# Reading a minibinder interface on a YbaK domain

Our target was a YbaK/aminoacyl-tRNA synthetase-associated domain-containing protein from Oscillospiraceae.

Target sequence: MELSPLYRNTRPEGELLPQEEAAFALLEELGIEYDRVSSEPADTMEKCAAVSEALGVPICKNLFLCNRQKTQFYLLCMGPGKLFHTKDLSRQIGSARLSFAPEESLWDLLRCTPGSATILGLANDQAHQVRLLMEREVYEAEYLSCHPCICTSSLKLKTADVLEKFLPRTGHQVTVVDL

We began with this 74-residue minibinder: MTPEQRAMLKRIASRFPDVLFRLAEYGVQEINALKAIDWDALSEDEADLVEDMMYDPELQAFMRAYRAEVEAAQ

A model of the two together, with the target as the first chain:
Amino acid sequence: MELSPLYRNTRPEGELLPQEEAAFALLEELGIEYDRVSSEPADTMEKCAAVSEALGVPICKNLFLCNRQKTQFYLLCMGPGKLFHTKDLSRQIGSARLSFAPEESLWDLLRCTPGSATILGLANDQAHQVRLLMEREVYEAEYLSCHPCICTSSLKLKTADVLEKFLPRTGHQVTVVDL
Amino acid sequence: MTPEQRAMLKRIASRFPDVLFRLAEYGVQEINALKAIDWDALSEDEADLVEDMMYDPELQAFMRAYRAEVEAAQ
């Protein structure tokens, strides 16, 4: 797997996709510092491990979920070694059994392509149809990893910056879950 | 595994063979394959079994054996 150098506070070169550019622009407007590595999509554990090593942070899994009626959506950020069962998650948040959301909804609500689900996409959820769920280990970590709405770049951000600068700007609350 | 659980897994695999066979081979590494399942069509027990496929070696071994059986019949 080929990885870019580690960059700090520097966007990828060339023309960015609109949703990608918007994600970087918002981080920069909010004064949120980021490290970046760009590469092909990390669609294997080996590739994820390489990105994780280059960034110095575990690569979070991001799952996009919804209720049966598809009227409420959830973005789950979880650590790579955690167990995922929708029944246990649904119990913690007081919801009927959750399912995986359609990929069309991922684009419509978060402006994310498949494989690029990210907290940063919450800036596009103006109707607040998406609730953010953070697994406790991710919530308590000093840094987290995420995409800028495209899976060819991976970012390392301070978790405190996400919680204290990004989420207040987008108007989203975090729900902490135990997995 | 109960006979009912075996029947459930076979029925799901008939509809979503790629997903179930990938989970049997690679476990949680294929968590994103779950996106291809029509979750509204599954009962709660069926959904539990599909999710358990990510982690349970007994279920994974059963499904690998079933895959071999299906492929031999083709």
């Amino acid at each position: 797997m080929e990885l870019s150098p580690l960059y700090r506070n520097t966007r990828p070169e060339g023309e960015l996709l609109p949703q990608e550019e918007a994600a970087f622009a918002l981080l920069e407007e909010l004064g949120i510092e980021y490290d970046r590595v760009s590469s092909e999509p990390a669609d294997t554990m080996e590739k994820c491990a390489a990105v994780s090593e280059a960034l110095g942070v575990p690569i979070c899994k991001n799952l996009f979920l919804c209720n049966r009626q598809k009227t409420q959506f959830y973005l789950l950020c979880m650590g790579p070694g955690k167990l995922f069962h929708t029944k246990d998650l649904s119990r913690q948040i007081g919801s009927a059994r959750l399912s995986f959301a359609p990929e069309e909804s991922l684009w419509d609500l978060l402006r994310c392509t498949p494989g690029s689900a990210t907290i940063l996409g919450l800036a596009n959820d103006q109707a607040h149809q998406v609730r953010l769920l953070m697994e406790r280990e991710v919530y308590e970590a000093e840094y987290l990893s995420c995409h800028p709405c495209i899976c060819t770049s991976s970012l390392k951000l301070k978790t405190a910056d996400v919680l204290e600068k990004f989420l207040p700007r987008t108007g989203h609350q975090v729900t902490v879950v135990d997995l | 595994m109960t006979p009912e659980q075996r029947a459930m897994l076979k029925r799901i695999a008939s509809r979503f063979p790629d997903v179930l066979f990938r989970l049997a081979e690679y476990g949680v590494q294929e968590i994103n394959a779950l996106k291809a399942i029509d979750w509204d069509a599954l009962s709660e027990d069926e959904a539990d079994l599909v999710e358990d496929m990510m982690y349970d070696p007994e279920l994974q071994a059963f499904m690998r054996a079933y895959r071999a059986e299906v492929e031999a019949a083709q």

The site consisted largely of loops, together with parts of strands and helices. Here the target offered hydrophobic side chains at L63, L83, F84 and F100, polar ones at H85 and T86, and positive charges at K87 and R97. All structures and binding effects described here came from computation, and none was measured.

In the starting binder, helix 3 placed Q29, I31, L34 and K35 against the target. The following loop supplied W39 and D40, and helix 4 presented D48, E51, D52 and Y55. Each variant was built on the current lead, the best design up to that point, and compared with it.

## E51->D/D52->T

The first variant, E51->D/D52->T in helix 4, ranked lower than the start. E51 had hydrogen-bonded to the backbone and side chain of target T86 and formed a salt bridge with R97, while D52 had hydrogen-bonded to H85. The variant could not be placed reliably on the target, and this pair alone could not tell us which substitution mattered.

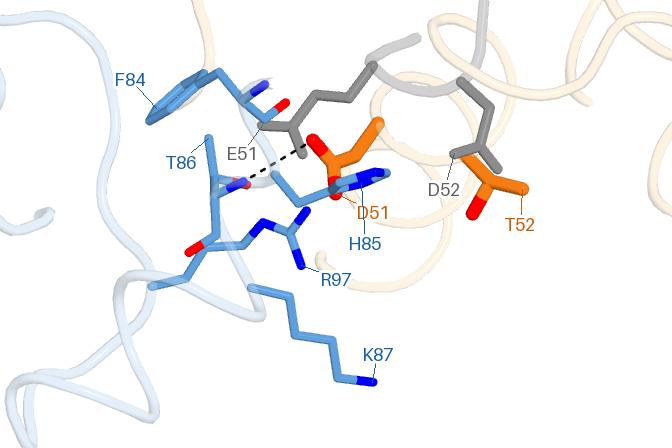
E51->D/D52->T beside target H85, T86 and R97, with old side chains in gray, new ones in orange and target residues in blue. Throughout, dashed lines are the polar contacts of just the one model drawn; the text goes by what most predictions agree on, which may be fewer bonds.

## A47->Q/M54->A

Combining A47->Q/M54->A, also in helix 4, lowered the rank. A47 had only grazed target R97, as M54 had grazed F84. No dependable binding geometry emerged afterward, and such faint original contacts did little to explain the result.

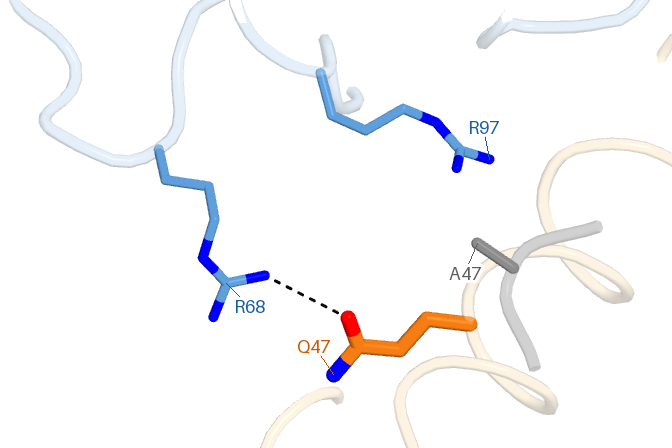
A47->Q with target R68 and R97.

## Y55->W

With Y55->W, the design ranked below the start. The tyrosine had rested against target L83 and H85 and hydrogen-bonded to the backbone of F84. Tryptophan's larger ring may have fitted that loop poorly, although the modelled complex was too uncertain to show it.

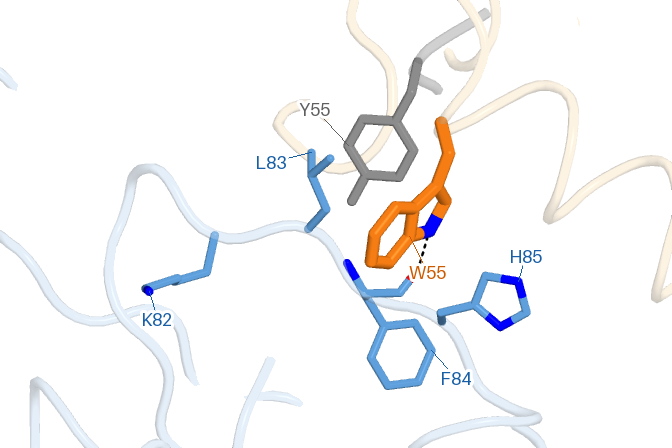
Y55->W beside target K82, L83, F84 and H85.

## E51->D

On its own, E51->D also ranked lower. Aspartate keeps the negative charge but is shorter by a methylene group, so it may have struggled to reach target T86 and R97 together. Without a trustworthy placement this remained an inference, but keeping the charge was evidently not enough.

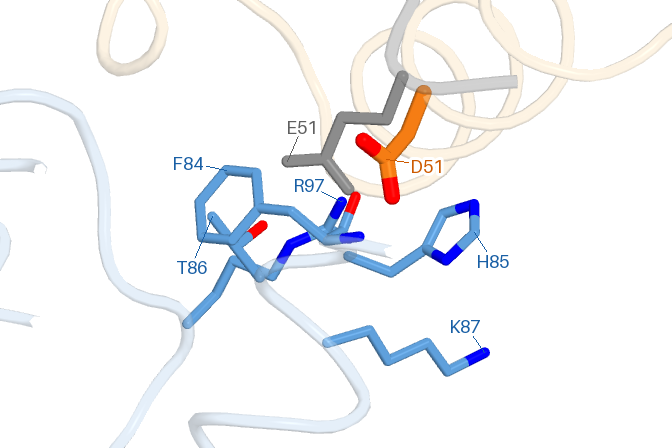
E51->D laid onto the earlier design's pose, near target H85, T86 and R97.

## D48->S

The helix 4 substitution D48->S ranked beneath the current lead. D48 had formed salt bridges with target K87 and R97, which a neutral serine could not replace. Losing that attraction was a plausible cause, though the variant's position on the target was unresolved.

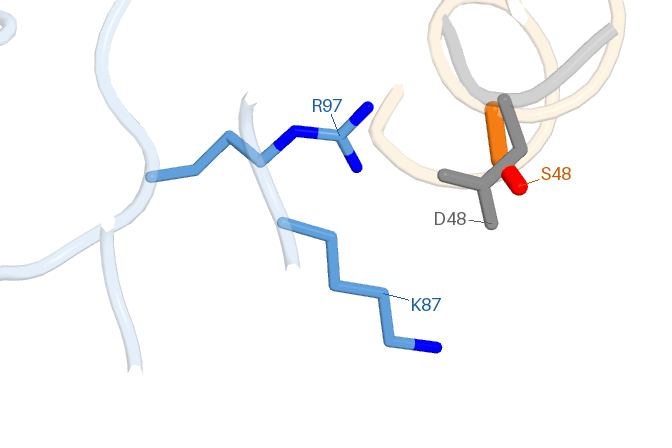
D48->S laid onto the earlier design's pose, with target K87 and R97.

## D40->Q/D52->L

Next came D40->Q/D52->L, which ranked lower. D40, in the binder's loop, had formed a salt bridge with target K70, and D52 had hydrogen-bonded to H85. Both carboxylates disappeared together and no convincing complex was predicted, so neither substitution could be singled out.

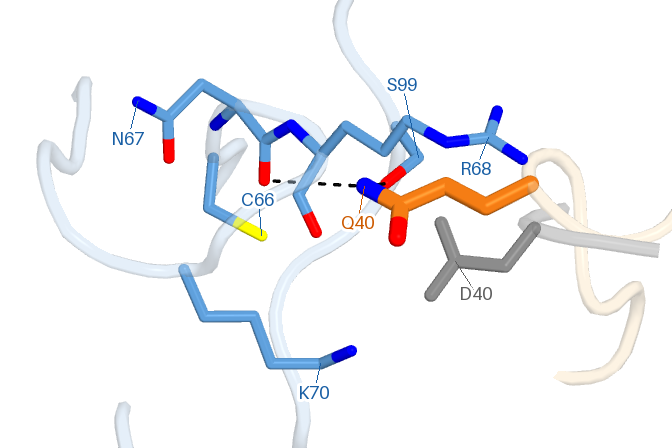
D40->Q near target N67, R68, K70 and S99.

## D48->W

A lower rank also followed D48->W. A bulky, neutral ring replaced the acid that had paired with target K87 and R97, and the binding mode became uncertain. Since small serine and large tryptophan both fell short, the missing charge was the simplest shared explanation. The start remained the current lead.

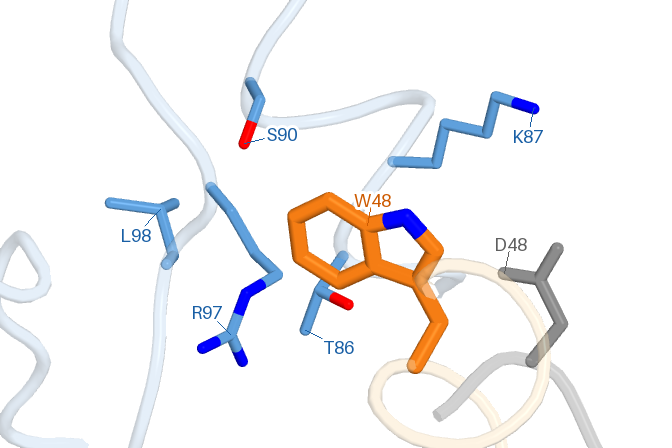
D48->W with target T86, K87, S90 and R97.

## A47->K

A47->K in helix 4 ranked higher and became the current lead. Where alanine had scarcely reached target R97, lysine lay against it. Elsewhere, binder E44 gained a salt bridge with R97, and M54 settled onto target F84.

Lysine beside arginine might look unfavorable, since both are positive. However, lysine also has a long hydrocarbon stem suited to packing, and the binder's nearby acids may have offset the repulsion.

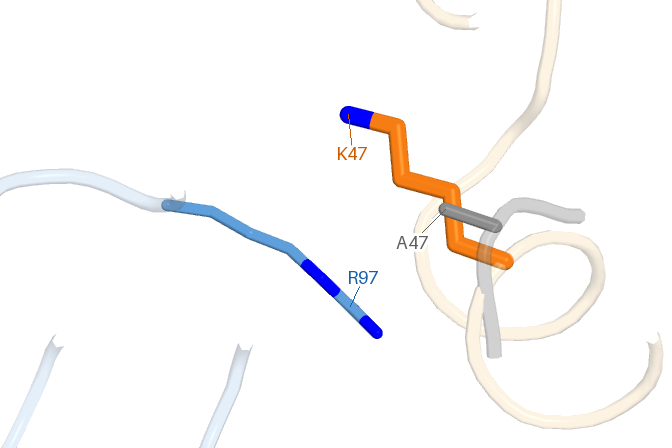
A47->K beside target R97.

## Y55->F

Built on the design carrying K47, Y55->F ranked far lower. In the current lead, Y55 hydrogen-bonded to the backbone of target K82 and F84 while contacting L83 and H85. Phenylalanine keeps the ring but lacks the hydroxyl, suggesting that an aromatic ring here relied on that polar anchor, at least in this design. The variant gave no reliable structure against which to check the idea.

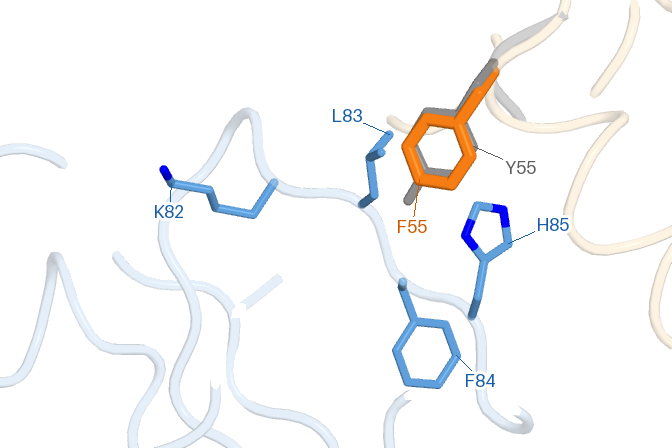
Y55->F laid onto the earlier design's pose, beside target K82, L83, F84 and H85.

## N32->W

In helix 3, N32->W sent the design far down the ranking. N32 had made only glancing contact with target L63, and the tryptophan variant could not be positioned with confidence. Crowding was one possible cause: a lightly engaged residue does not necessarily have room around it for a large ring.

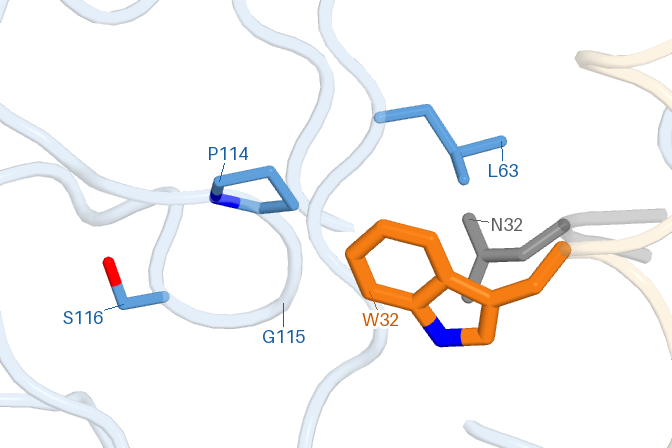
N32->W laid onto the earlier design's pose, near target L63, P114, G115 and S116.

## L34->P/W39->Y

The pair L34->P/W39->Y ranked lower. L34 in helix 3 had leaned on target F100, whereas proline kept no consistent contact. In the loop, Y39 engaged F100 more fully than W39 had.

The whole binder also shifted. Its D40 gained a hydrogen bond to target S99, and D48 moved against H85 and K87, but Q29, I31 and K35 lost their packing with M45, F84 and F100, respectively. Proline lacks the backbone hydrogen bond donor that a helix uses and may have distorted helix 3, though its effect was not isolated.

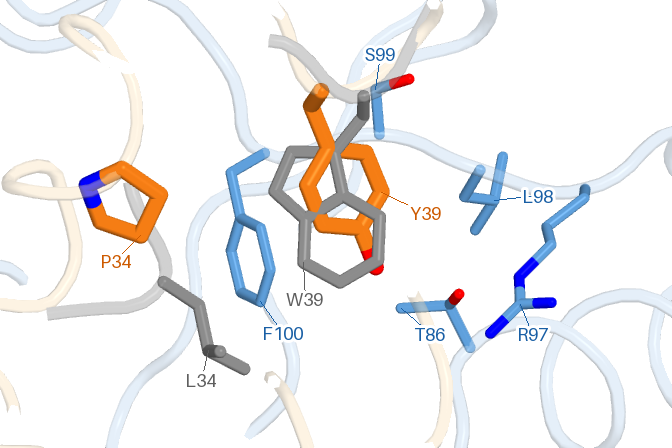
L34->P/W39->Y with target R97, L98, S99 and F100.

## I31->A/K35->G

I31->A/K35->G in helix 3 ranked far higher, and both substitutions joined K47 in the current lead. I31 had contacted target L63 and F84, while the smaller A31 sat against F100. K35 had lain on F100, while G35 only skimmed F100, A101 and P102.

Around them, binder Y26 and Q29 gained packing with target D43, and N32 hydrogen-bonded to the backbone of N62. Q29 left target M45, and the backbone of E44 lost a hydrogen bond to R97. Removing bulk may have let helix 3 seat itself more favorably, but the credit belonged to the pair.

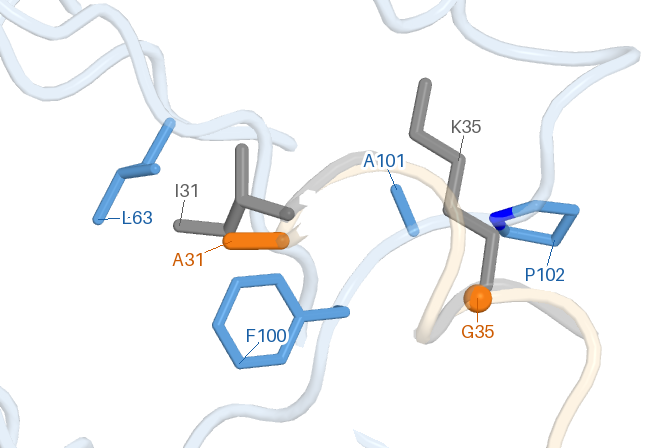
I31->A/K35->G with the old binder laid onto the new pose, near target L63, F100, A101 and P102.

## E51->Q

Back in helix 4, E51->Q ranked lower. Glutamine preserved the hydrogen bonds to target T86 but lost the salt bridge with R97 and the packing against H85. Binder Q29 gained a hydrogen bond to target K61, while Y26 lost its packing with D43. Taken with the aspartate result, this suggested that position 51 needed both glutamate's reach and its charge.

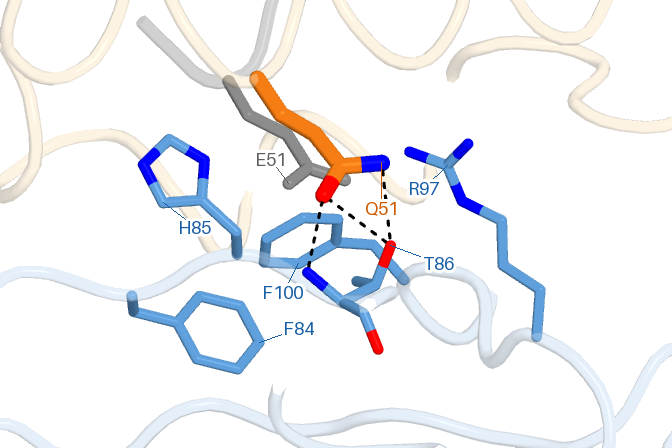
E51->Q near target H85, T86 and R97.

## Y55->L

Y55->L ranked about level with the current lead and was not carried forward. Leucine gave up the hydrogen bond to the backbone of target F84, kept the packing against L83 and F84, and added K61.

Elsewhere, binder R22 formed a salt bridge with target E103, and Q29 made a backbone hydrogen bond with G115. Against that, binder E30 approached the like-charged E103, and N32 lost its interactions with N62, L63 and P114. These changes may have cancelled out. Tyrosine's hydroxyl was therefore dispensable here, although both the side chain's shape and the surrounding design differed from the phenylalanine case.

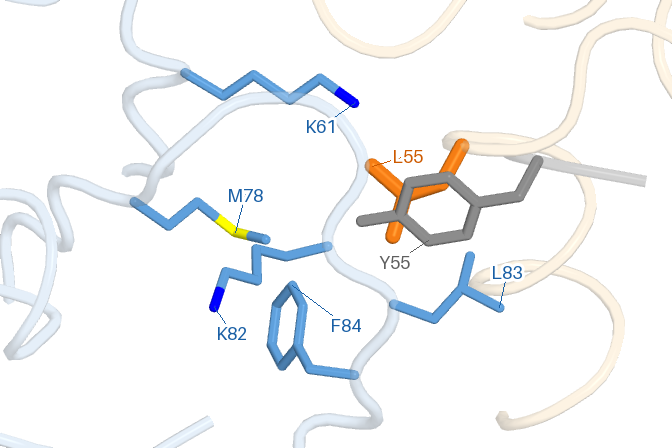
Y55->L with target K61, M78, L83 and F84.

## A33->W

With A33->W in helix 3, the design ranked higher and took over as the current lead. Alanine had merely brushed target P114, whereas tryptophan packed against it. An aromatic face is a good partner for proline's ring, and that added contact probably explained the gain.

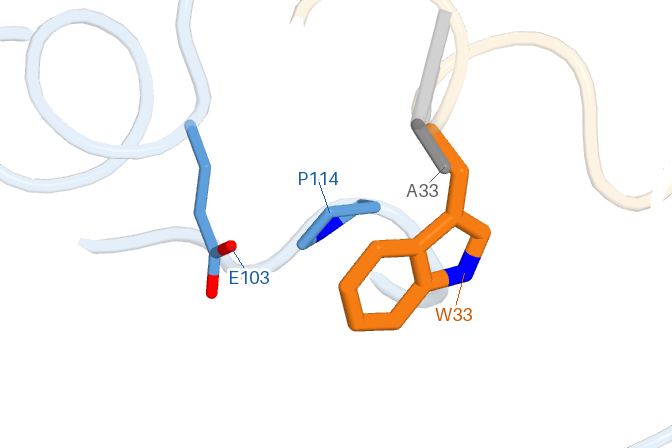
A33->W beside target E103 and P114.

## E30->Y/D48->Y

E30->Y/D48->Y ranked below the current lead. E30 in helix 3 had been marginally in contact with target D43 and K61, and Y30 found no steady partner. Y48 lay against target H85 and K87 and hydrogen-bonded to D88, but gave up the salt bridges with K87 and R97.

Binder E51 also lost its salt bridge with R97, K47 sat near that positive charge without packing against it, and M54 lost its packing with target F84. Disturbed charge pairing around R97 would fit the earlier results at position 48, though Y30 may have contributed.

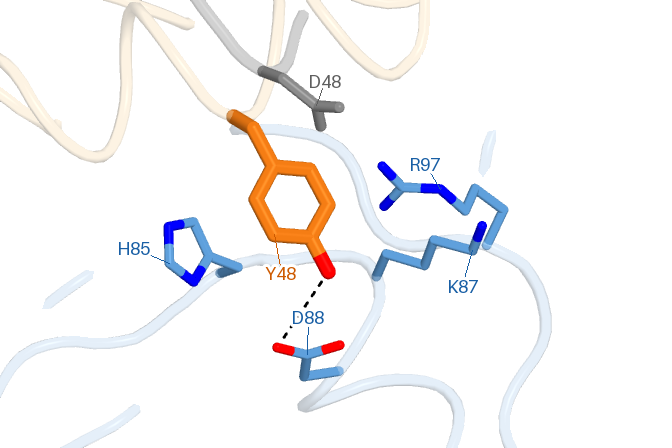
D48->Y with target H85, K87, D88 and R97.

## Q29->W/D48->E

The rank fell a long way with Q29->W/D48->E. Q29 in helix 3 had nestled against target D43 and T44, with its backbone hydrogen-bonded to K61. W29 instead contacted target C48, I59 and K61. E48 retained the salt bridge with K87 but not with R97, and binder W39 lost its packing against F100.

The large ring may have displaced helix 3, or the longer acid may have been poorly positioned for R97. This variant could not separate those possibilities.

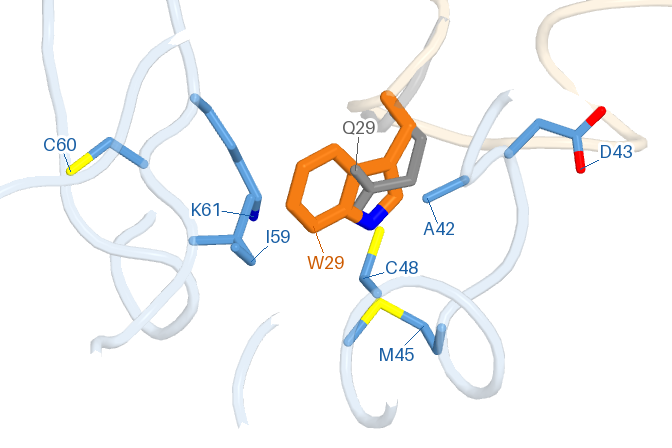
Q29->W near target D43, C48, I59 and K61.

## D52->T

D52->T left the rank essentially unchanged, and the current lead kept D52. By this stage, aspartate made only slight contact with target H85, and threonine did the same. There was apparently little to gain or lose from this exchange.

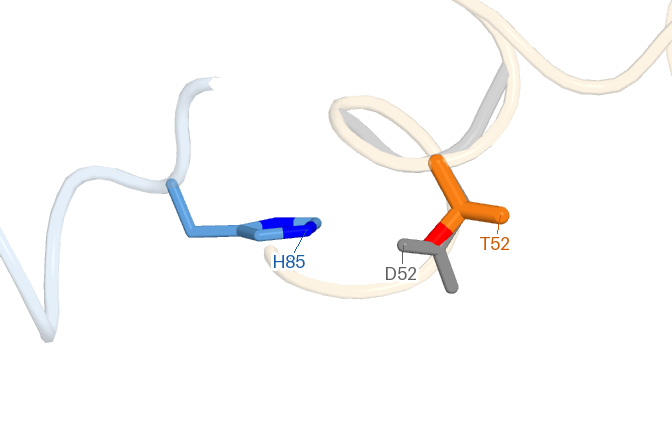
D52->T beside target H85.

## A47->K/I31->A/K35->G/A33->W

The best design overall carried A47->K/I31->A/K35->G/A33->W. It ranked far higher than the start, and its interface was predicted with confidence.

Final sequence: MTPEQRAMLKRIASRFPDVLFRLAEYGVQEANWLGAIDWDALSEDEKDLVEDMMYDPELQAFMRAYRAEVEAAQ

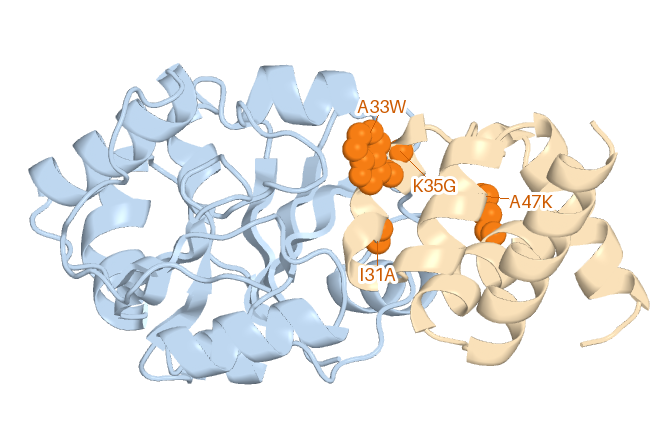
The whole final complex, with the target in pale blue, the binder in pale orange and side chains that differ from the start as orange spheres.

## What this target wants from a binder

Along binder helix 3, the predictions favored small residues at 31 and 35, taken together, and tryptophan at 33 against target P114. N32 supplied a compact amide that hydrogen-bonded to the target backbone at N62, F64 and P114. Binder A31, L34, W39 and M54 provided hydrophobic cover for target F100, while Y26 and Q29 met D43 and T44, and D40 paired with R68.

Along helix 4, they favored well-placed acids: aspartate at 48 for target K87 and R97, and glutamate at 51 for T86 and R97. Binder E44 and the long side chain of K47 completed the group around R97. At 55, tyrosine suited target L83 and F84, and leucine did comparably in a later design. Position 52 tolerated threonine in the final setting.

The predictions argued against removing the charge at 48, shortening or neutralizing E51, and placing tryptophan at 32. They also disfavored tryptophan and phenylalanine at 55 in the designs where these were tried. Proline at 34 and tryptophan at 29 warranted caution, although each was seen only alongside another substitution.